Student: A loop phenylalanine, flanked by arginines, stands out in this target, formamidopyrimidine-DNA glycosylase (MutM) from Thermomicrobium roseum.

The target sequence is: PELPEVETIRRTLAPVLIGALVIGALRGEHPEDILLDPWPVFARRVRRHRIVALERRGKYLAARFEDGDRLVIHLGMTGELRLSHPATAPGKHCHLALVLRSLRPLPPSLVDQRQRFLLRYLDIRRFGRIALLDQAGWETFTARLGPEPLDPTLDPRALWSRLRERRTAIKAALLDQALLAGIGNIYADEALFQARLHPARRCQTLSLDEVERLLVALRTVLSAAIENAGTTIRDYRDGQGRAGSFQSRLQVYGKPAGTPCPRCGTGLARIRIAGRSSVFCPRCQPLH

The starting nanobody is: EVQLVESGGGLVQPGGSLRLSCAASGFTFSDYEMGWFRQAPGQEREFVAAITRSGDSTDYSDSAKGRFTISRDNAKNTVYLQMNSLKPEDTGVYFCARGIWEYFSWGMDVWGQGTQVTVSS

How should I read the results?

Tutor: Every structure and outcome here is computed, and none has been tested experimentally. Numbering runs sequentially along each chain, without an antibody scheme. Each mutant is compared with the parent sequence, the best design so far. The starting nanobody has no reliable placement on the target.

Student: What does E102Y/S105G do in CDR3?

Tutor: The prediction stays equally poor. Neither version settles convincingly on the target, so there are no contacts to interpret, and the parent sequence stays.

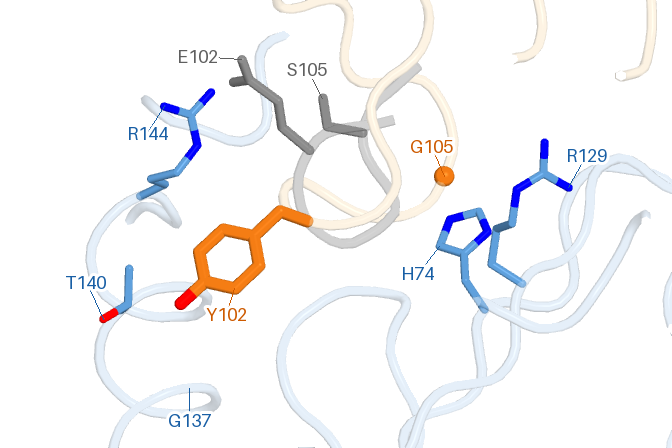
E102Y/S105G near target His74, Arg129 and Arg144, with old side chains gray, new ones orange and target residues blue. These views use one predicted model apiece and draw its polar contacts as dashes; some don't hold up in repeat predictions, and the text doesn't count them.

Student: And D31E/E33T/F104Y?

Tutor: A large predicted gain, making this the parent sequence. The nanobody now has a defined pose. In CDR1, Thr33 rests against target Phe127 and hydrogen-bonds to target Arg129, while Glu31 makes no lasting contact. In CDR3, Tyr104 lies against target Arg276 and hydrogen-bonds to it. Threonine may suit an aromatic neighbour better than glutamate does, and tyrosine adds a hydroxyl, but the mutations' contributions cannot be separated.

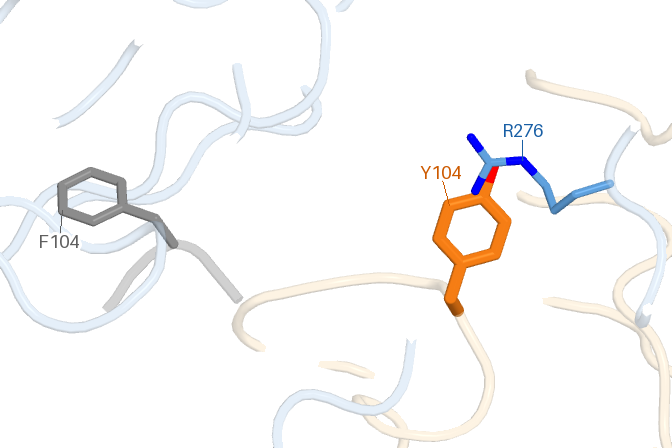
F104Y beside target Arg276, with the old binder superimposed on the new pose.

Student: What about W101D?

Tutor: The modelled interface deteriorates sharply, so Trp101 stays. This CDR3 residue nestles among target Leu36, Tyr60, Val72, His74, Arg129, Ala131 and Phe141, its backbone hydrogen-bonding to His74. With aspartate, the pose becomes unreliable. A small charged group presumably cannot fill that largely hydrophobic pocket.

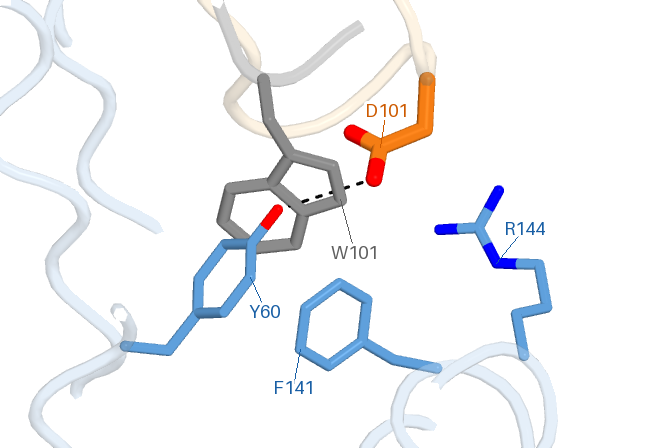
W101D with target Tyr60, Phe141 and Arg144, the old binder overlaid on the new pose.

Student: How does E31D/A50S/S105E fare?

Tutor: It brings a large predicted loss and is dropped, leaving no dependable pose. Of the replaced residues, only Ala50 in CDR2 has a steady partner, target Phe127. A polar hydroxyl may fit poorly against that ring, though this mutant does not isolate it.

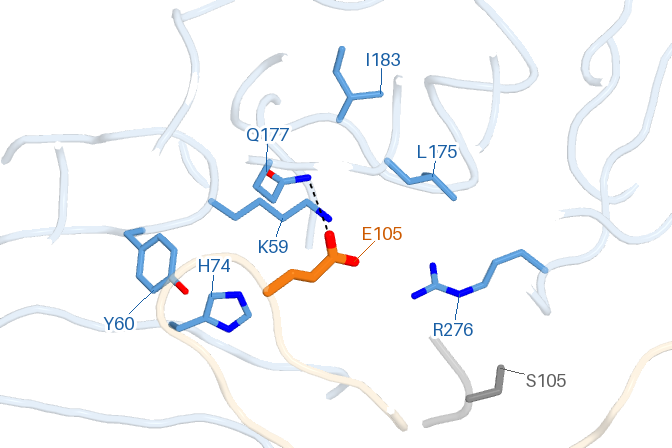
S105E with target residues including Tyr60, Gln177 and Arg276, the old binder overlaid on the new pose.

Student: What happens with E31D/I100T/Y104F?

Tutor: The predicted effect is strongly negative, and the parent sequence stands. Binder Phe104 still lies against target Arg276 but cannot make tyrosine's hydrogen bond. Thr100 in CDR3 keeps the backbone bond to target Arg129 but loses isoleucine's contact with target Leu36. Position 31 remains unengaged. Elsewhere, binder Trp101 loses its backbone bond to target His74, while binder Trp106 meets target Tyr60. Any of the lost interactions could matter.

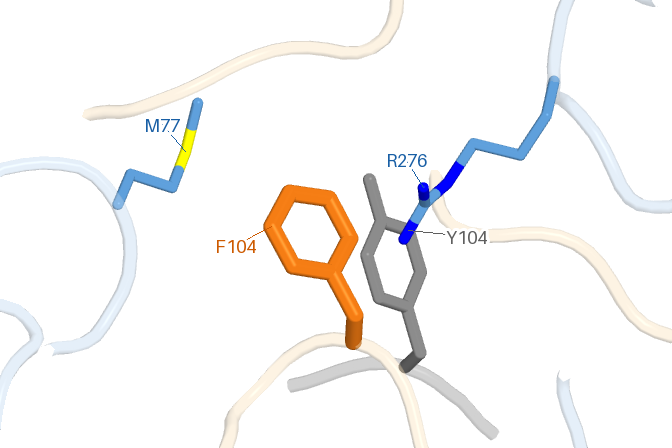
Y104F beside target Met77 and Arg276.

Student: And E31D/S61D/S105E?

Tutor: Essentially no predicted change, so it is not kept. Framework position 61 trades contact with target Gly275 for a salt bridge to target Arg272, while binder positions 31 and 105 lack stable partners. New contacts elsewhere, with target Met77 and Arg144, bring no net benefit. Since E31D and S105E are tolerated here, A50S looks the likelier cause of their earlier loss together.

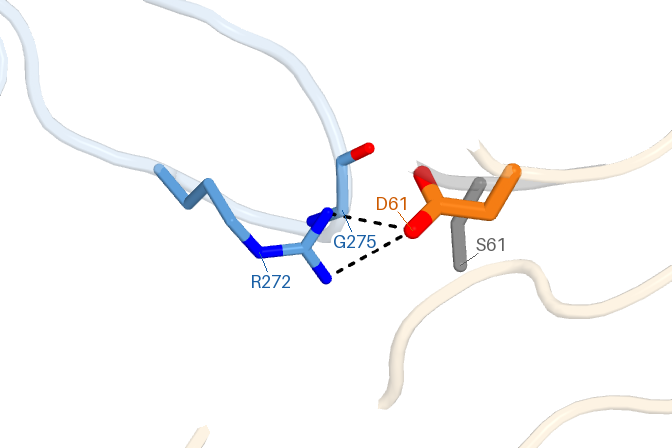
S61D beside target Arg272 and Gly275.

Student: What does S105E do alone?

Tutor: It gives a slight predicted gain and joins the parent sequence. Neither serine nor glutamate at this CDR3 position touches the target consistently, so the contacts do not explain it.

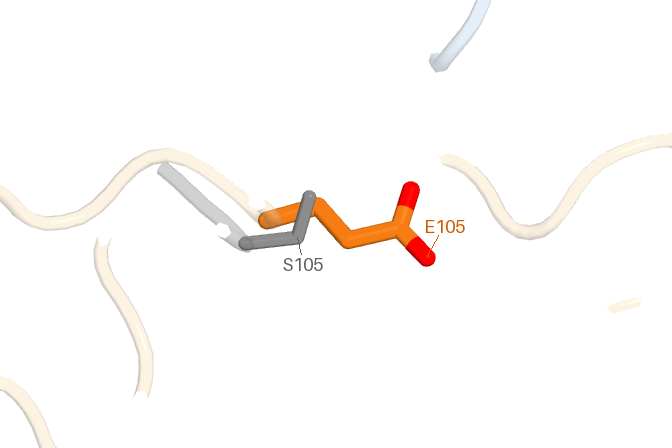
S105E, with no target residue near enough to show.

Student: How about E31D/A50G?

Tutor: The modelled interface deteriorates, and both mutations are discarded. Binder Asp31 now grazes target Arg129, but Gly50 hardly reaches target Phe127, where alanine sits snugly. Taken with the serine mutant, this suggests that the ring favors a small nonpolar neighbour, although neither replacement is tested alone.

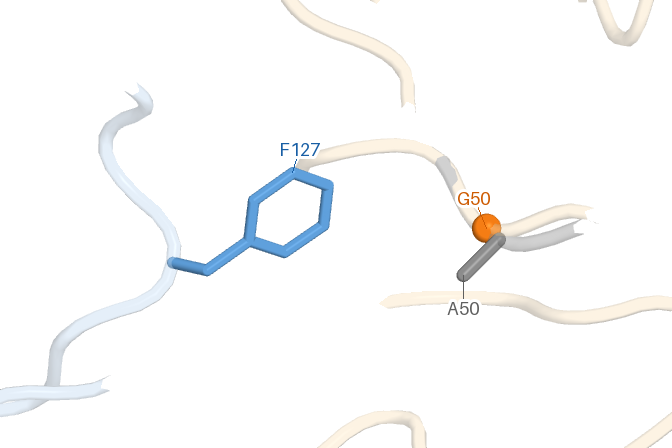
A50G beside target Phe127.

Student: What comes of T33M/K65E/I100E?

Tutor: The predicted effect is slightly positive, and all three are carried forward. Binder Met33 gives up threonine's hydrogen bond and lies against both target Phe127 and Arg129, plausibly helped by its long, flexible side chain. Binder Glu100 preserves the contact with target Leu36 and the backbone bond to Arg129. Framework position 65 has no steady partner either way. Meanwhile, binder Trp101 picks up contact with Leu36, and binder Arg53 stops leaning on Arg129. No single mutation can take the credit.

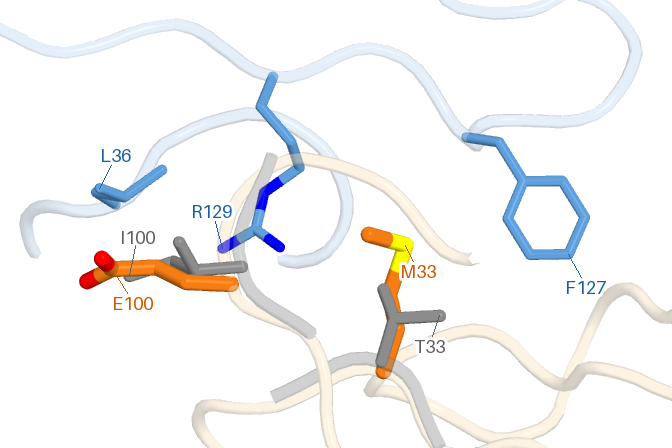
T33M/I100E among target Leu36, Phe127 and Arg129.

Student: And E31D/G99S/E100I?

Tutor: The predicted effect is neutral, so the parent sequence remains. Around target Arg129, binder Asp31 gains a backbone hydrogen bond and Ile100 adds packing, while Ser99 in CDR3 loses glycine's faint touch. Among other shifts, binder Glu46 loses its salt bridge to target Arg272. These changes may offset one another.

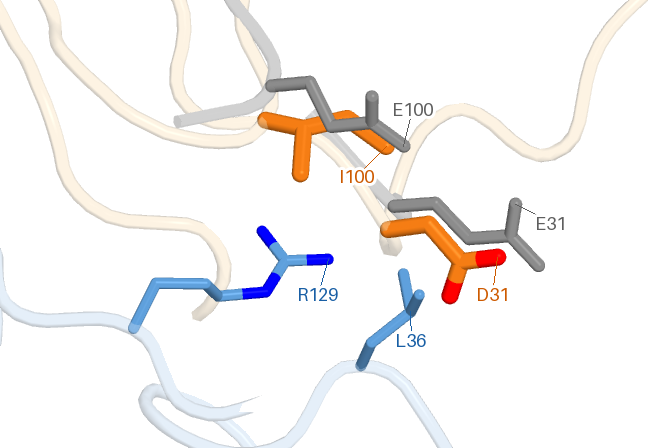
E31D/E100I with target Leu36 and Arg129.

Student: What about E31D by itself?

Tutor: The modelled interface holds level, and Glu31 stays. Either acid only brushes target Arg129, which probably explains why shortening the side chain matters little.

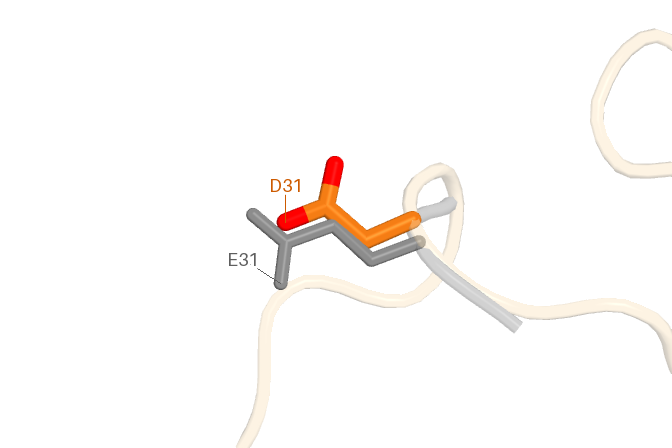
E31D, with no target residue within drawing distance.

Student: How does E31D/G99S/E100T compare?

Tutor: There is no appreciable predicted gain or loss, and it is not adopted. Binder positions 31 and 99 still skim target Arg129, and Asp62 replaces Glu46 as the binder's salt-bridge partner for target Arg272. Binder Thr100 keeps both the contact with target Leu36 and the backbone bond to Arg129. That tolerance casts suspicion on Y104F in the earlier E31D/I100T/Y104F mutant, though the background differs and threonine misses Leu36 there.

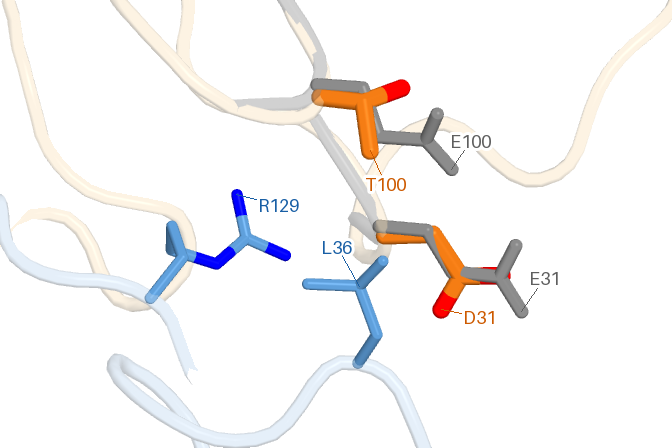
E31D/E100T with target Leu36 and Arg129.

Student: What does E100V do?

Tutor: The prediction is about unchanged, leaving Glu100 in place. Valine also touches target Leu36 and makes the backbone bond to target Arg129, while new contacts elsewhere add no overall advantage. A main-chain bond needs no particular side chain, which may explain this position's tolerance.

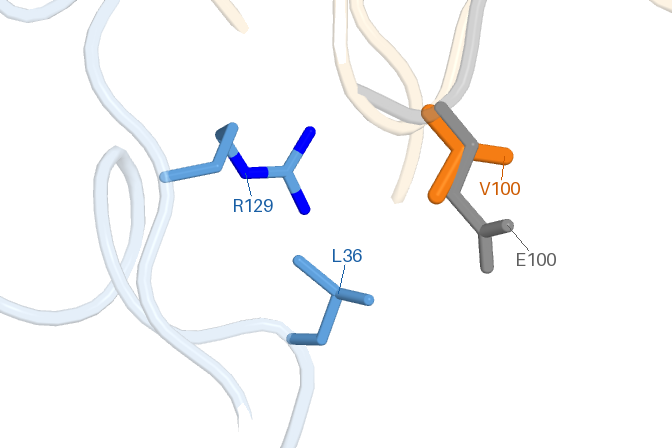
E100V beside target Leu36 and Arg129.

Student: And S57W/W101T/W106S?

Tutor: A large predicted loss, with no trustworthy pose, so it is set aside. In the parent sequence, Ser57 in CDR2 touches target Arg125 and hydrogen-bonds to its backbone, Trp101 fills its pocket, and Trp106 in CDR3 lies against target Leu175 and Gln177. Given W101D, losing Trp101 could be enough, so the other mutations' effects remain unknown.

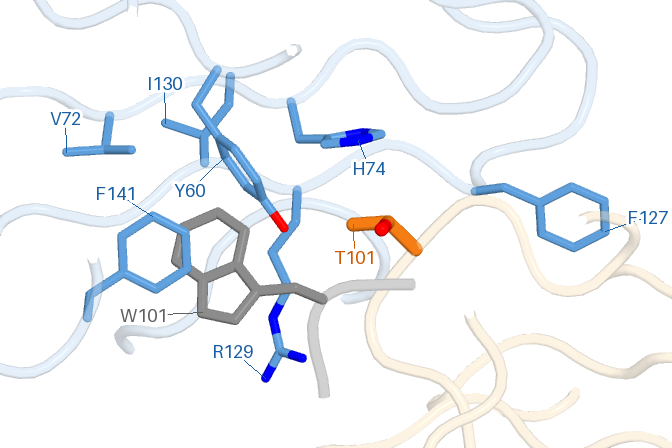
W101T among target residues including Tyr60, Val72, His74 and Phe141.

Student: Which design is best overall?

Tutor: The one carrying D31E/E33M/K65E/I100E/F104Y/S105E, a large predicted gain over the start, with a confidently modelled interface.

Its sequence is: EVQLVESGGGLVQPGGSLRLSCAASGFTFSEYMMGWFRQAPGQEREFVAAITRSGDSTDYSDSAEGRFTISRDNAKNTVYLQMNSLKPEDTGVYFCARGEWEYYEWGMDVWGQGTQVTVSS

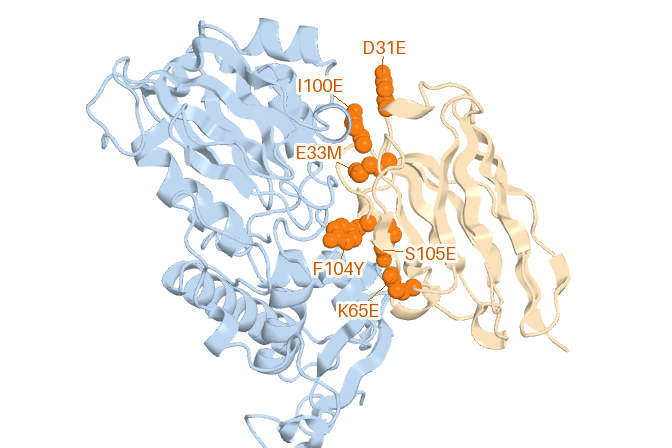
The whole final complex, with the target pale blue, the binder pale orange and side chains that differ from the start as orange spheres.

Student: So what does this target want from a binder?

Tutor: The predictions most clearly favor tryptophan at binder position 101, in the pocket around target Tyr60, Val72 and Phe141. With less certainty, they favor alanine at 50 and methionine or threonine at 33 against target Phe127. Tyrosine at 104 also seems preferred beside target Arg276, although the final model shows packing there without the hydrogen bond.

Around this core, binder Glu44, Glu46, Asp56 and Asp59 form modelled salt bridges with target Arg202, Arg272, Arg126 and Arg125, respectively, though their importance is untested. Binder position 31 accepts either acid, position 100 accepts several side chains while its backbone holds target Arg129, and glutamate is slightly favored at 105.

The predictions argue against a small polar residue at 101 and, more tentatively, against serine or glycine at 50 and phenylalanine at 104.